The target is a Nudix hydrolase domain-containing protein from Bacteroidota.

Target sequence: MNFCSNCGSDALKWEIPLGDNRPRYQCSNCGTIFYQNPKIVVGCLALWEGKVLLCKRGIEPRKGLWNLPAGYLENGETVESGALRELWEEAGAKLKLWHQHTLYSLTHVNQVYIHFIGDLIEGKHHAGEETLDSQLFAPEDIPWSSIAFTSTEFAIRRYLESDTTPDTPIVHLGEYIPK

Starting minibinder sequence: GPRNFRELIRLLERELREYYEVRERARRGELSPEELREKKEEFERFLRYAHRQFDEIENSPEYRRARDQRRQRRLAFRAEEIIFEMYKVFFDIF

Predicted complex (target, then binder):
């Protein structure tokens, strides 16, 4: 941050404001404090006849690898509605929602991933604008070496390795742990 | 610096290639301890810069007034995905 977005001054300082516990950018001219809080990413693990819906990424990073549909939660949305919107935008798909499935922390990039799980309505899906392809994978066919992100792998593995059902809303907690 | 998320993404993708190259050289034992220390500091500085540029773009009038807000927010999300990948590569090296 080189300039205050409120007043245009270059008099920014990086220090702990009075009554705070973390350094923030503060404008010395107008007094505006700039907070940086974690963002929430919402997405879906969509199921059809025992298969998992994955979307092949059409953009970098990790173009050509498989991911679950996901994106930022928007103001005014519930986490459920945001996840369903992202599924529709990326895969042209609708979900009969079961419940939340995972909560996955990425502390080094200040993100929290929330995946919901449910039944793909009518088995319908298609690749969205940034998606090269969308496919339903049987568990034995899941391309583990080609999964784009650890949050996606975590969500799929917890489903496959547990007795997750529509009637038992168990949320699996995870985090990215660097080596 | 980058004025919008498209420019930030291009900058991040270019720098990520450098991260991958350094990881491969480190795996082959081609970097001395001093060279590794210098690269670590360089990469840490870039990651801090990337976060600053992200915040600046997100708070800019151009971003906040863009006609296609969904596209802008998806570009922001894409930029964060690249930054996450850079952290993953960073921890693979150091």

All structures and binding outcomes here are computed predictions, not measurements.

Q: What does p.Glu85Asp, in binder helix 4, do to the starting design?

A: It is expected to hurt. The acidic side chain becomes one carbon shorter, but neither design can be placed reliably on the target, so contacts offer no explanation. The start remains the reference, meaning the best design so far.

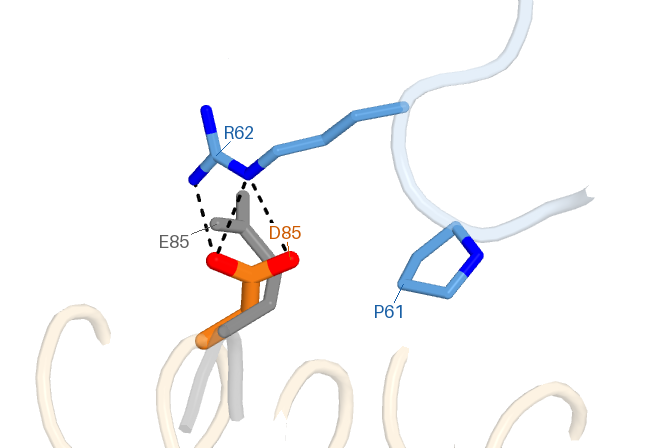
The p.Glu85Asp site with target Pro61 and Arg62; close-ups show the old side chain in gray, the new in orange and target residues in blue. Dashes in these pictures mark polar contacts in a single prediction; some don't hold up in repeat predictions, and the text doesn't count them.

Q: How does p.Glu80Gln, also in helix 4, fare?

A: This mutation is expected to help and enters the reference. The binder now takes a defined position, with Gln80 grazing target Tyr72, Val109 and Gln111. A neutral amide probably suits this uncharged patch better than an acid.

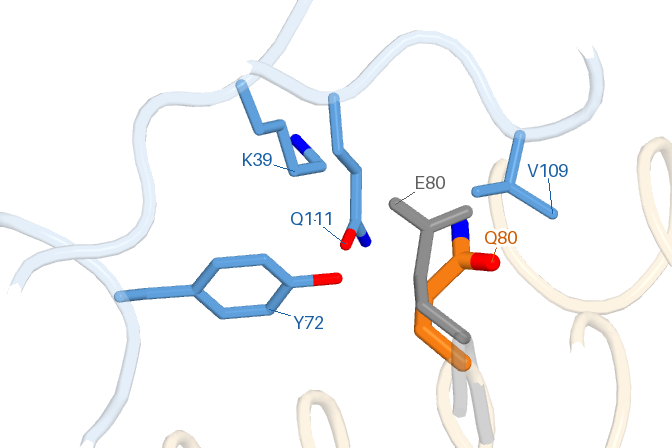
The p.Glu80Gln site with target Lys39, Tyr72, Val109 and Gln111.

Q: What about p.Glu81Ala/p.Glu85Gln, which removes two acids from helix 4?

A: The pair is expected to hurt badly and is dropped. In the reference, binder Glu81 forms a salt bridge with target Arg57, and binder Glu85 another with target Arg62. The variant can form neither and has no reliable placement, though the two mutations' shares cannot be separated.

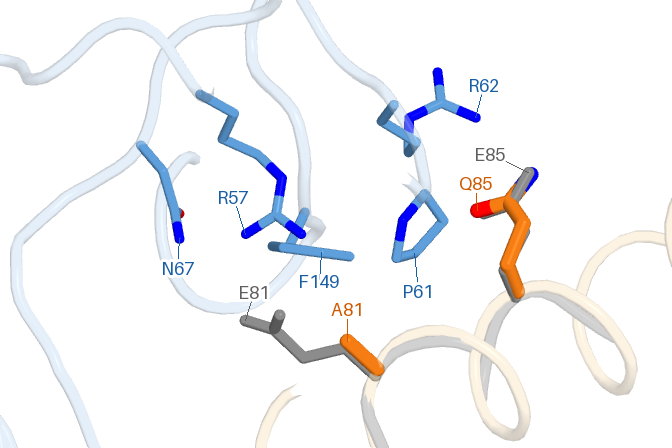
The p.Glu81Ala/p.Glu85Gln variant overlaid on the earlier pose, with target Arg57, Pro61, Arg62 and Phe149.

Q: What happens with p.Glu81Gln alone?

A: It is expected to help and is carried forward. Binder Gln81 replaces the salt bridge to target Arg57 with a hydrogen bond and still rests against target Pro61 and Phe149. Elsewhere, binder Arg70 gains a salt bridge to target Glu74. Position 81 apparently needs no charge.

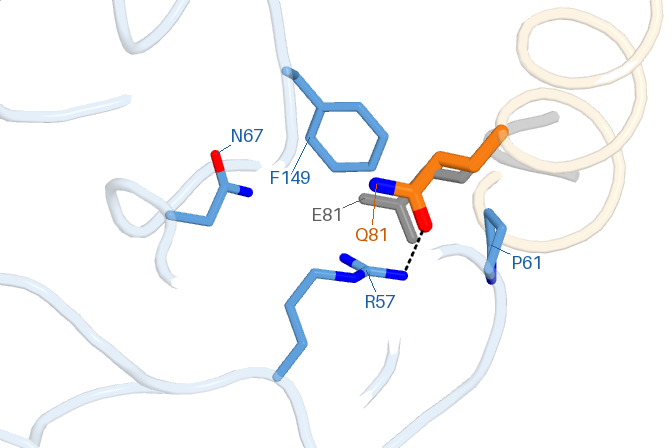
The p.Glu81Gln site with target Arg57, Pro61, Asn67 and Phe149.

Q: How does p.Glu85Asp behave in this reference?

A: Here it is expected to hurt severely, so Glu85 stays. That glutamate lies against target Pro61 and Arg62, forming a salt bridge with the arginine. With aspartate, the binder's placement becomes uncertain, perhaps because the shorter side chain reaches its partner poorly.

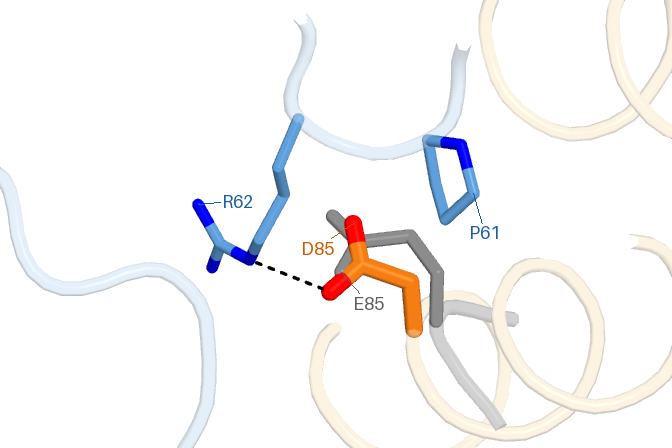
The p.Glu85Asp site with target Pro61 and Arg62.

Q: What follows from p.Arg74Asp/p.Phe91Gln, far apart along helix 4?

A: This step is expected to hurt greatly and is discarded. Binder Arg74 makes salt bridges with target Glu86, Glu89 and Glu90, while binder Phe91 leans on target His108 and Pro178. The variant has no dependable pose. Repulsion between acids, lost aromatic packing or both could be responsible.

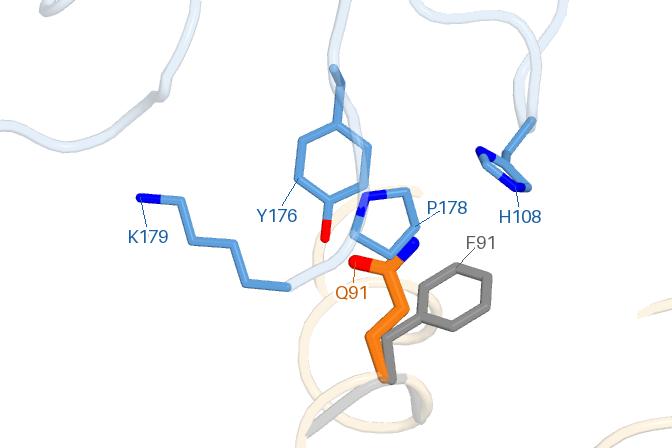
The p.Phe91Gln mutation overlaid on the earlier pose, with target His108, Tyr176, Pro178 and Lys179.

Q: In binder helix 2, what does p.His51Asn/p.Glu56Tyr do?

A: It is expected to hurt, and the reference stands. Binder His51 hydrogen-bonds to the backbone of target His108 and packs against target Val109, whereas asparagine only brushes His108. Binder position 56 trades a faint contact with target Asn2 for packing on target Met1. The loss at 51 may outweigh that gain, but neither mutation is tested alone.

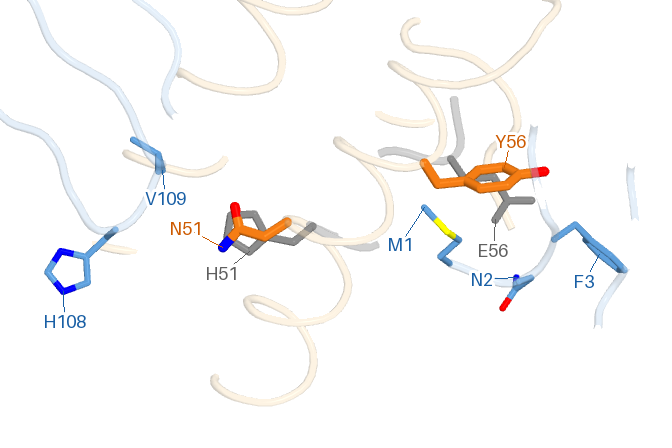
The p.His51Asn/p.Glu56Tyr sites with target Met1, Asn2, His108 and Val109.

Q: And p.Arg52Lys/p.Phe84Tyr, in helices 2 and 4?

A: Together they are expected to hurt a great deal, and neither is kept. Binder Phe84 sits against target Leu106, Val109 and Tyr176. Tyrosine keeps Leu106 but otherwise meets target Phe149 and hydrogen-bonds to Thr150. Binder position 52 loses light contacts with target Met1 and Tyr25, and binder Ile83 leaves target Val109, although binder Asn59 reaches target Met1. The hydroxyl may pull the ring from its hydrophobic seat, but the lysine could also contribute.

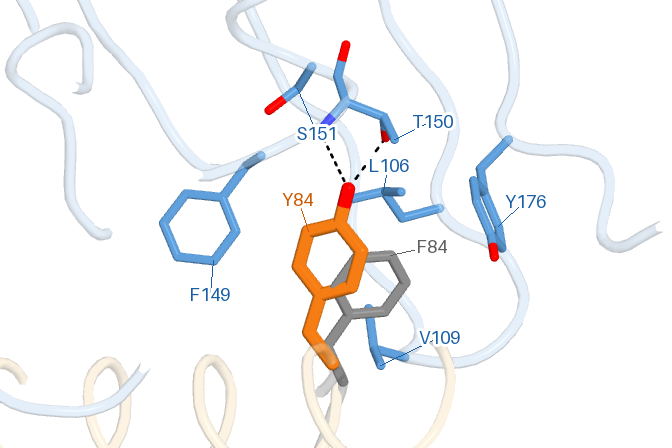
The p.Phe84Tyr site with target Leu106, Val109, Phe149, Thr150 and Tyr176.

Q: What is the effect of p.Asp55His in helix 2?

A: Little change is expected, so Asp55 remains. Aspartate hydrogen-bonds to target Gln36, while histidine packs against target Tyr25, Phe34 and Gln36. Binder Asn59 also gains contact with target Met1. The broader packing may simply offset the lost hydrogen bond.

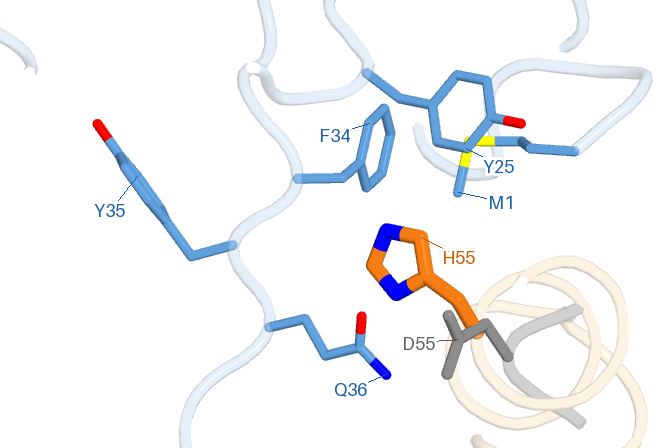
The p.Asp55His site with target Tyr25, Phe34 and Gln36.

Q: How does p.Arg70Met in helix 4 compare?

A: It is expected to hurt sharply and is left out. Binder Arg70 forms salt bridges with target Glu74 and Glu89, despite lying close to the positive target Arg85. Methionine removes both attraction and repulsion, and the pose becomes unreliable, suggesting that the attraction matters more.

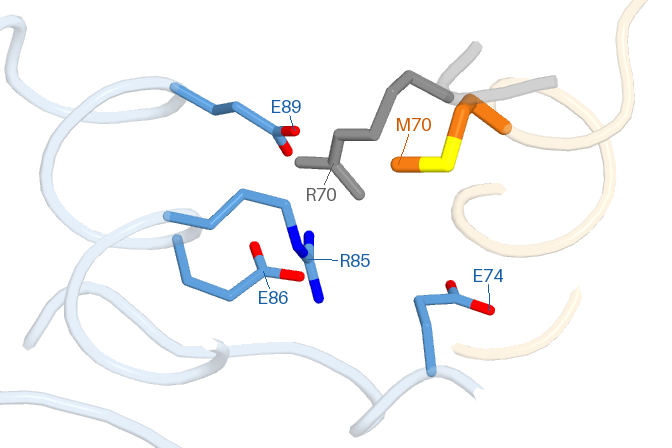
The p.Arg70Met site with target Glu74, Arg85, Glu86 and Glu89.

Q: What comes of p.Phe54Gln/p.Phe77Leu, in helices 2 and 4?

A: The combination is expected to hurt heavily, so both rings stay. Binder Phe54 only skims target Lys39 and Tyr72, but binder Phe77 nestles among target Val41, Ala70, Gly71, Tyr72 and Tyr113. The variant cannot be placed with confidence. Leucine may underfill that site, although this step does not isolate it.

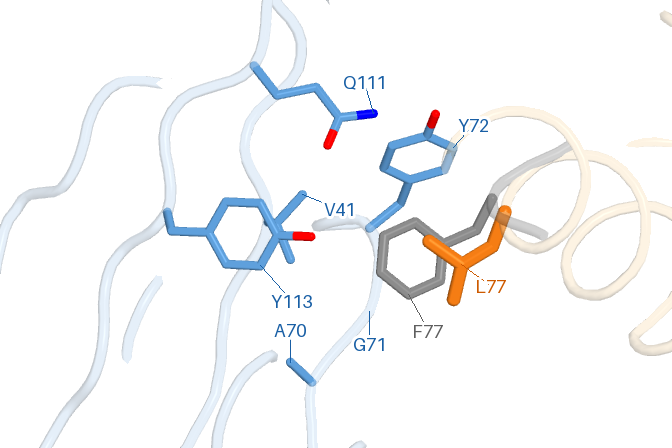
The p.Phe77Leu mutation overlaid on the earlier pose, with target Val41, Ala70, Gly71, Tyr72 and Tyr113.

Q: What does p.Gln81Val do in helix 4?

A: Valine is expected to hurt and is not adopted. It still packs against target Pro61 and Phe149 but loses the hydrogen bond to target Arg57. Binder Gln80 and Phe84 gain contacts, while binder Arg78 loses its hydrogen bond to the target Glu60 backbone and binder Ile83 leaves target Val109. A short, branched side chain may seat the helix less well.

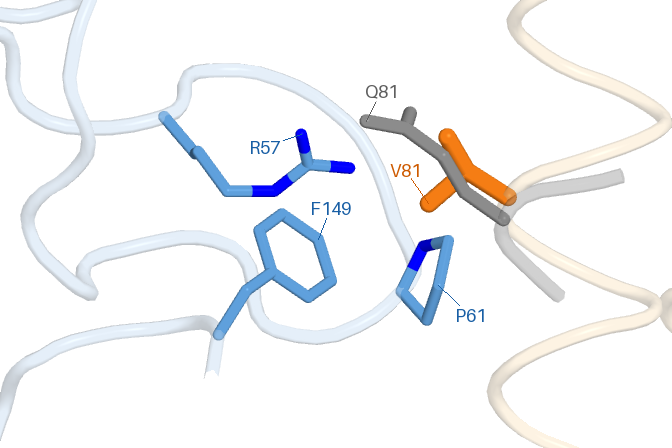
The p.Gln81Val site with target Arg57, Pro61 and Phe149.

Q: How about p.Gln80Ser/p.Phe91Asp, in the same helix?

A: This step is expected to be roughly neutral, and the reference is unchanged. Binder Ser80 hydrogen-bonds to target Gln111, where glutamine packed. Binder Asp91 gives up target His108, keeps Pro178, meets Lys179 and hydrogen-bonds to Tyr176. Polar contacts may substitute for packing, or the two mutations may cancel out.

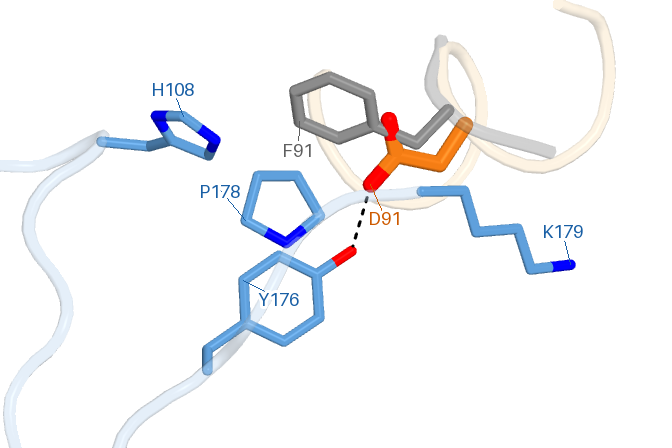
The p.Phe91Asp site with target His108, Tyr176, Pro178 and Lys179.

Q: In binder helix 1, what happens with p.Glu13Leu?

A: It is expected to help and joins the reference. The binder's glutamate hardly reaches target Glu60, whereas leucine packs against it. The benefit plausibly comes from removing one acid from beside another while adding contact surface.

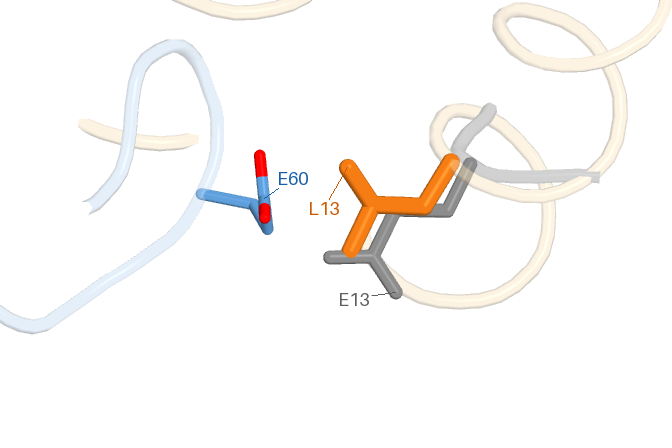
The p.Glu13Leu site with target Glu60.

Q: What results from p.Gln80Met/p.Gln81Leu in helix 4?

A: The pair is expected to help, and both are carried forward. Binder Met80 packs against target Val109 and Gln111. Binder Leu81 keeps target Pro61 and Phe149 without the hydrogen bond to Arg57. Binder Arg73 gains packing on target Tyr72, while binder Arg74 and Ile83 lose target Glu130 and Val109, respectively. Nonpolar side chains with enough reach seem to suit these patches, though neither mutation can be credited alone.

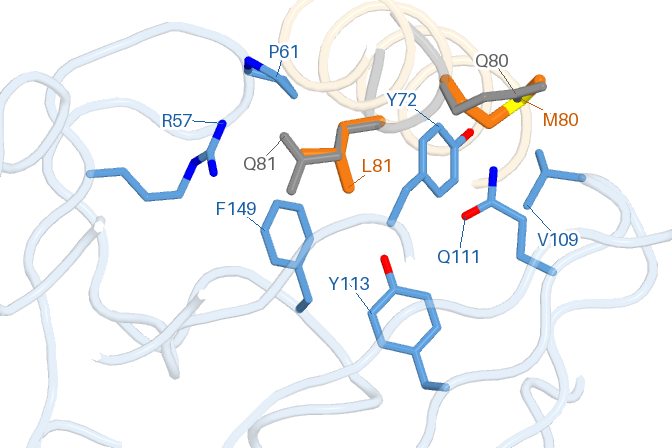
The p.Gln80Met/p.Gln81Leu sites with target Arg57, Pro61, Val109, Gln111 and Phe149.

Q: How does p.Ala76Ser/p.Arg78Lys, also in helix 4, fare?

A: It is expected to hurt substantially and is set aside. Binder Ala76 lightly touches target Tyr72, and binder Arg78 lies along target Ile59 and hydrogen-bonds to the target Glu60 backbone. The variant's placement is uncertain. Lysine may make that bond less readily, or serine may weaken the helix.

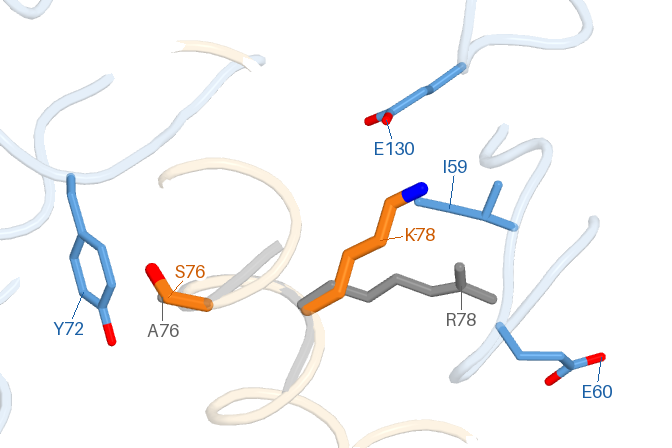
The p.Ala76Ser/p.Arg78Lys variant overlaid on the earlier pose, with target Ile59, Glu60, Tyr72 and Glu130.

Q: And p.Arg78Gln by itself?

A: No real difference is expected, and Arg78 is retained. Glutamine preserves both the packing on target Ile59 and the bond to the target Glu60 backbone, suggesting that the charge is dispensable. Binder Arg74 regains its salt bridge to target Glu130, while binder Asn59 and Phe91 lose target Met1 and Tyr176, respectively.

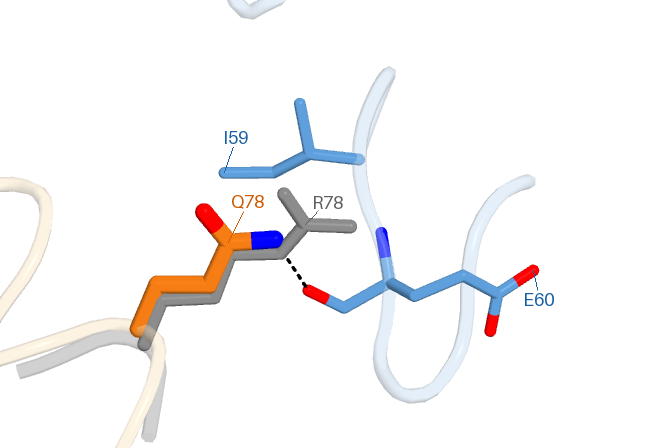
The p.Arg78Gln site with target Ile59 and Glu60.

Q: What does p.Arg73Ala do in helix 4?

A: Alanine is expected to hurt markedly, so Arg73 stays. The arginine packs against target Tyr72 and Glu74 and forms a salt bridge with the latter, while alanine holds no consistent contact. Binder Phe54, Phe77 and Glu85 also lose packing on target Lys39, Ala70 and Pro61, respectively, so the arginine probably steadies the wider interface.

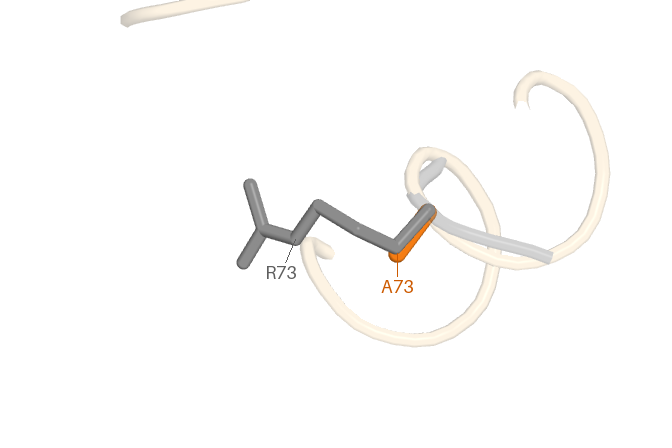
The p.Arg73Ala site, with the old binder overlaid on the new pose.

The best design overall carries p.Glu13Leu/p.Glu80Met/p.Glu81Leu and is predicted to bind far better than the start.

Final sequence: GPRNFRELIRLLLRELREYYEVRERARRGELSPEELREKKEEFERFLRYAHRQFDEIENSPEYRRARDQRRQRRLAFRAMLIIFEMYKVFFDIF

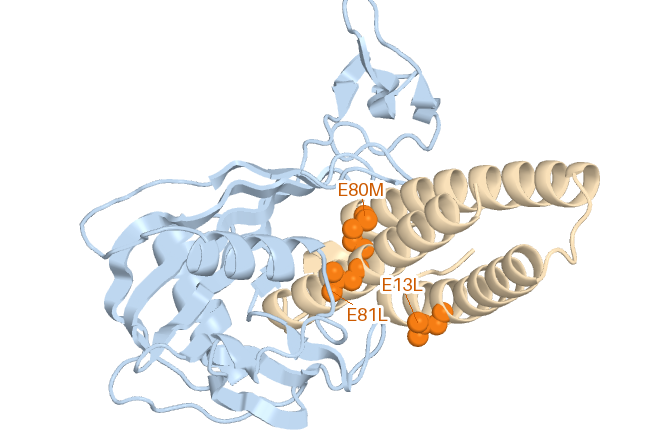
The whole final complex, with the target in pale blue, the binder in pale orange and side chains that differ from the start as orange spheres.

For this target, the predictions favor an interface carried mainly by binder helix 4, with a nonpolar center. Binder Phe77 fills the site around target Val41, Tyr72 and Tyr113, and binder Phe84 covers target Leu106, Val109 and Tyr176. Between them, binder Met80 meets target Val109 and Gln111, and binder Leu81 meets target Pro61 and Phe149. Support for these four choices comes from paired mutations.

Around that center, single mutations favor long, charged side chains: binder Arg70 and Arg73 facing target Glu74 and nearby acids, and binder Glu85 facing target Arg62. Binder position 78 accepts arginine or glutamine to bond with the target Glu60 backbone, and leucine is preferred to glutamate at binder position 13. Binder His51 appears worth keeping, while positions 55 and 91 seem more tolerant.

The predictions argue against glutamate at binder positions 80 and 81, valine at 81, aspartate at 85, and removing the arginines at 70 or 73. They also urge caution with conservative-looking swaps, since leucine at 77, lysine at 78 and tyrosine at 84 each belong to a pair expected to hurt greatly.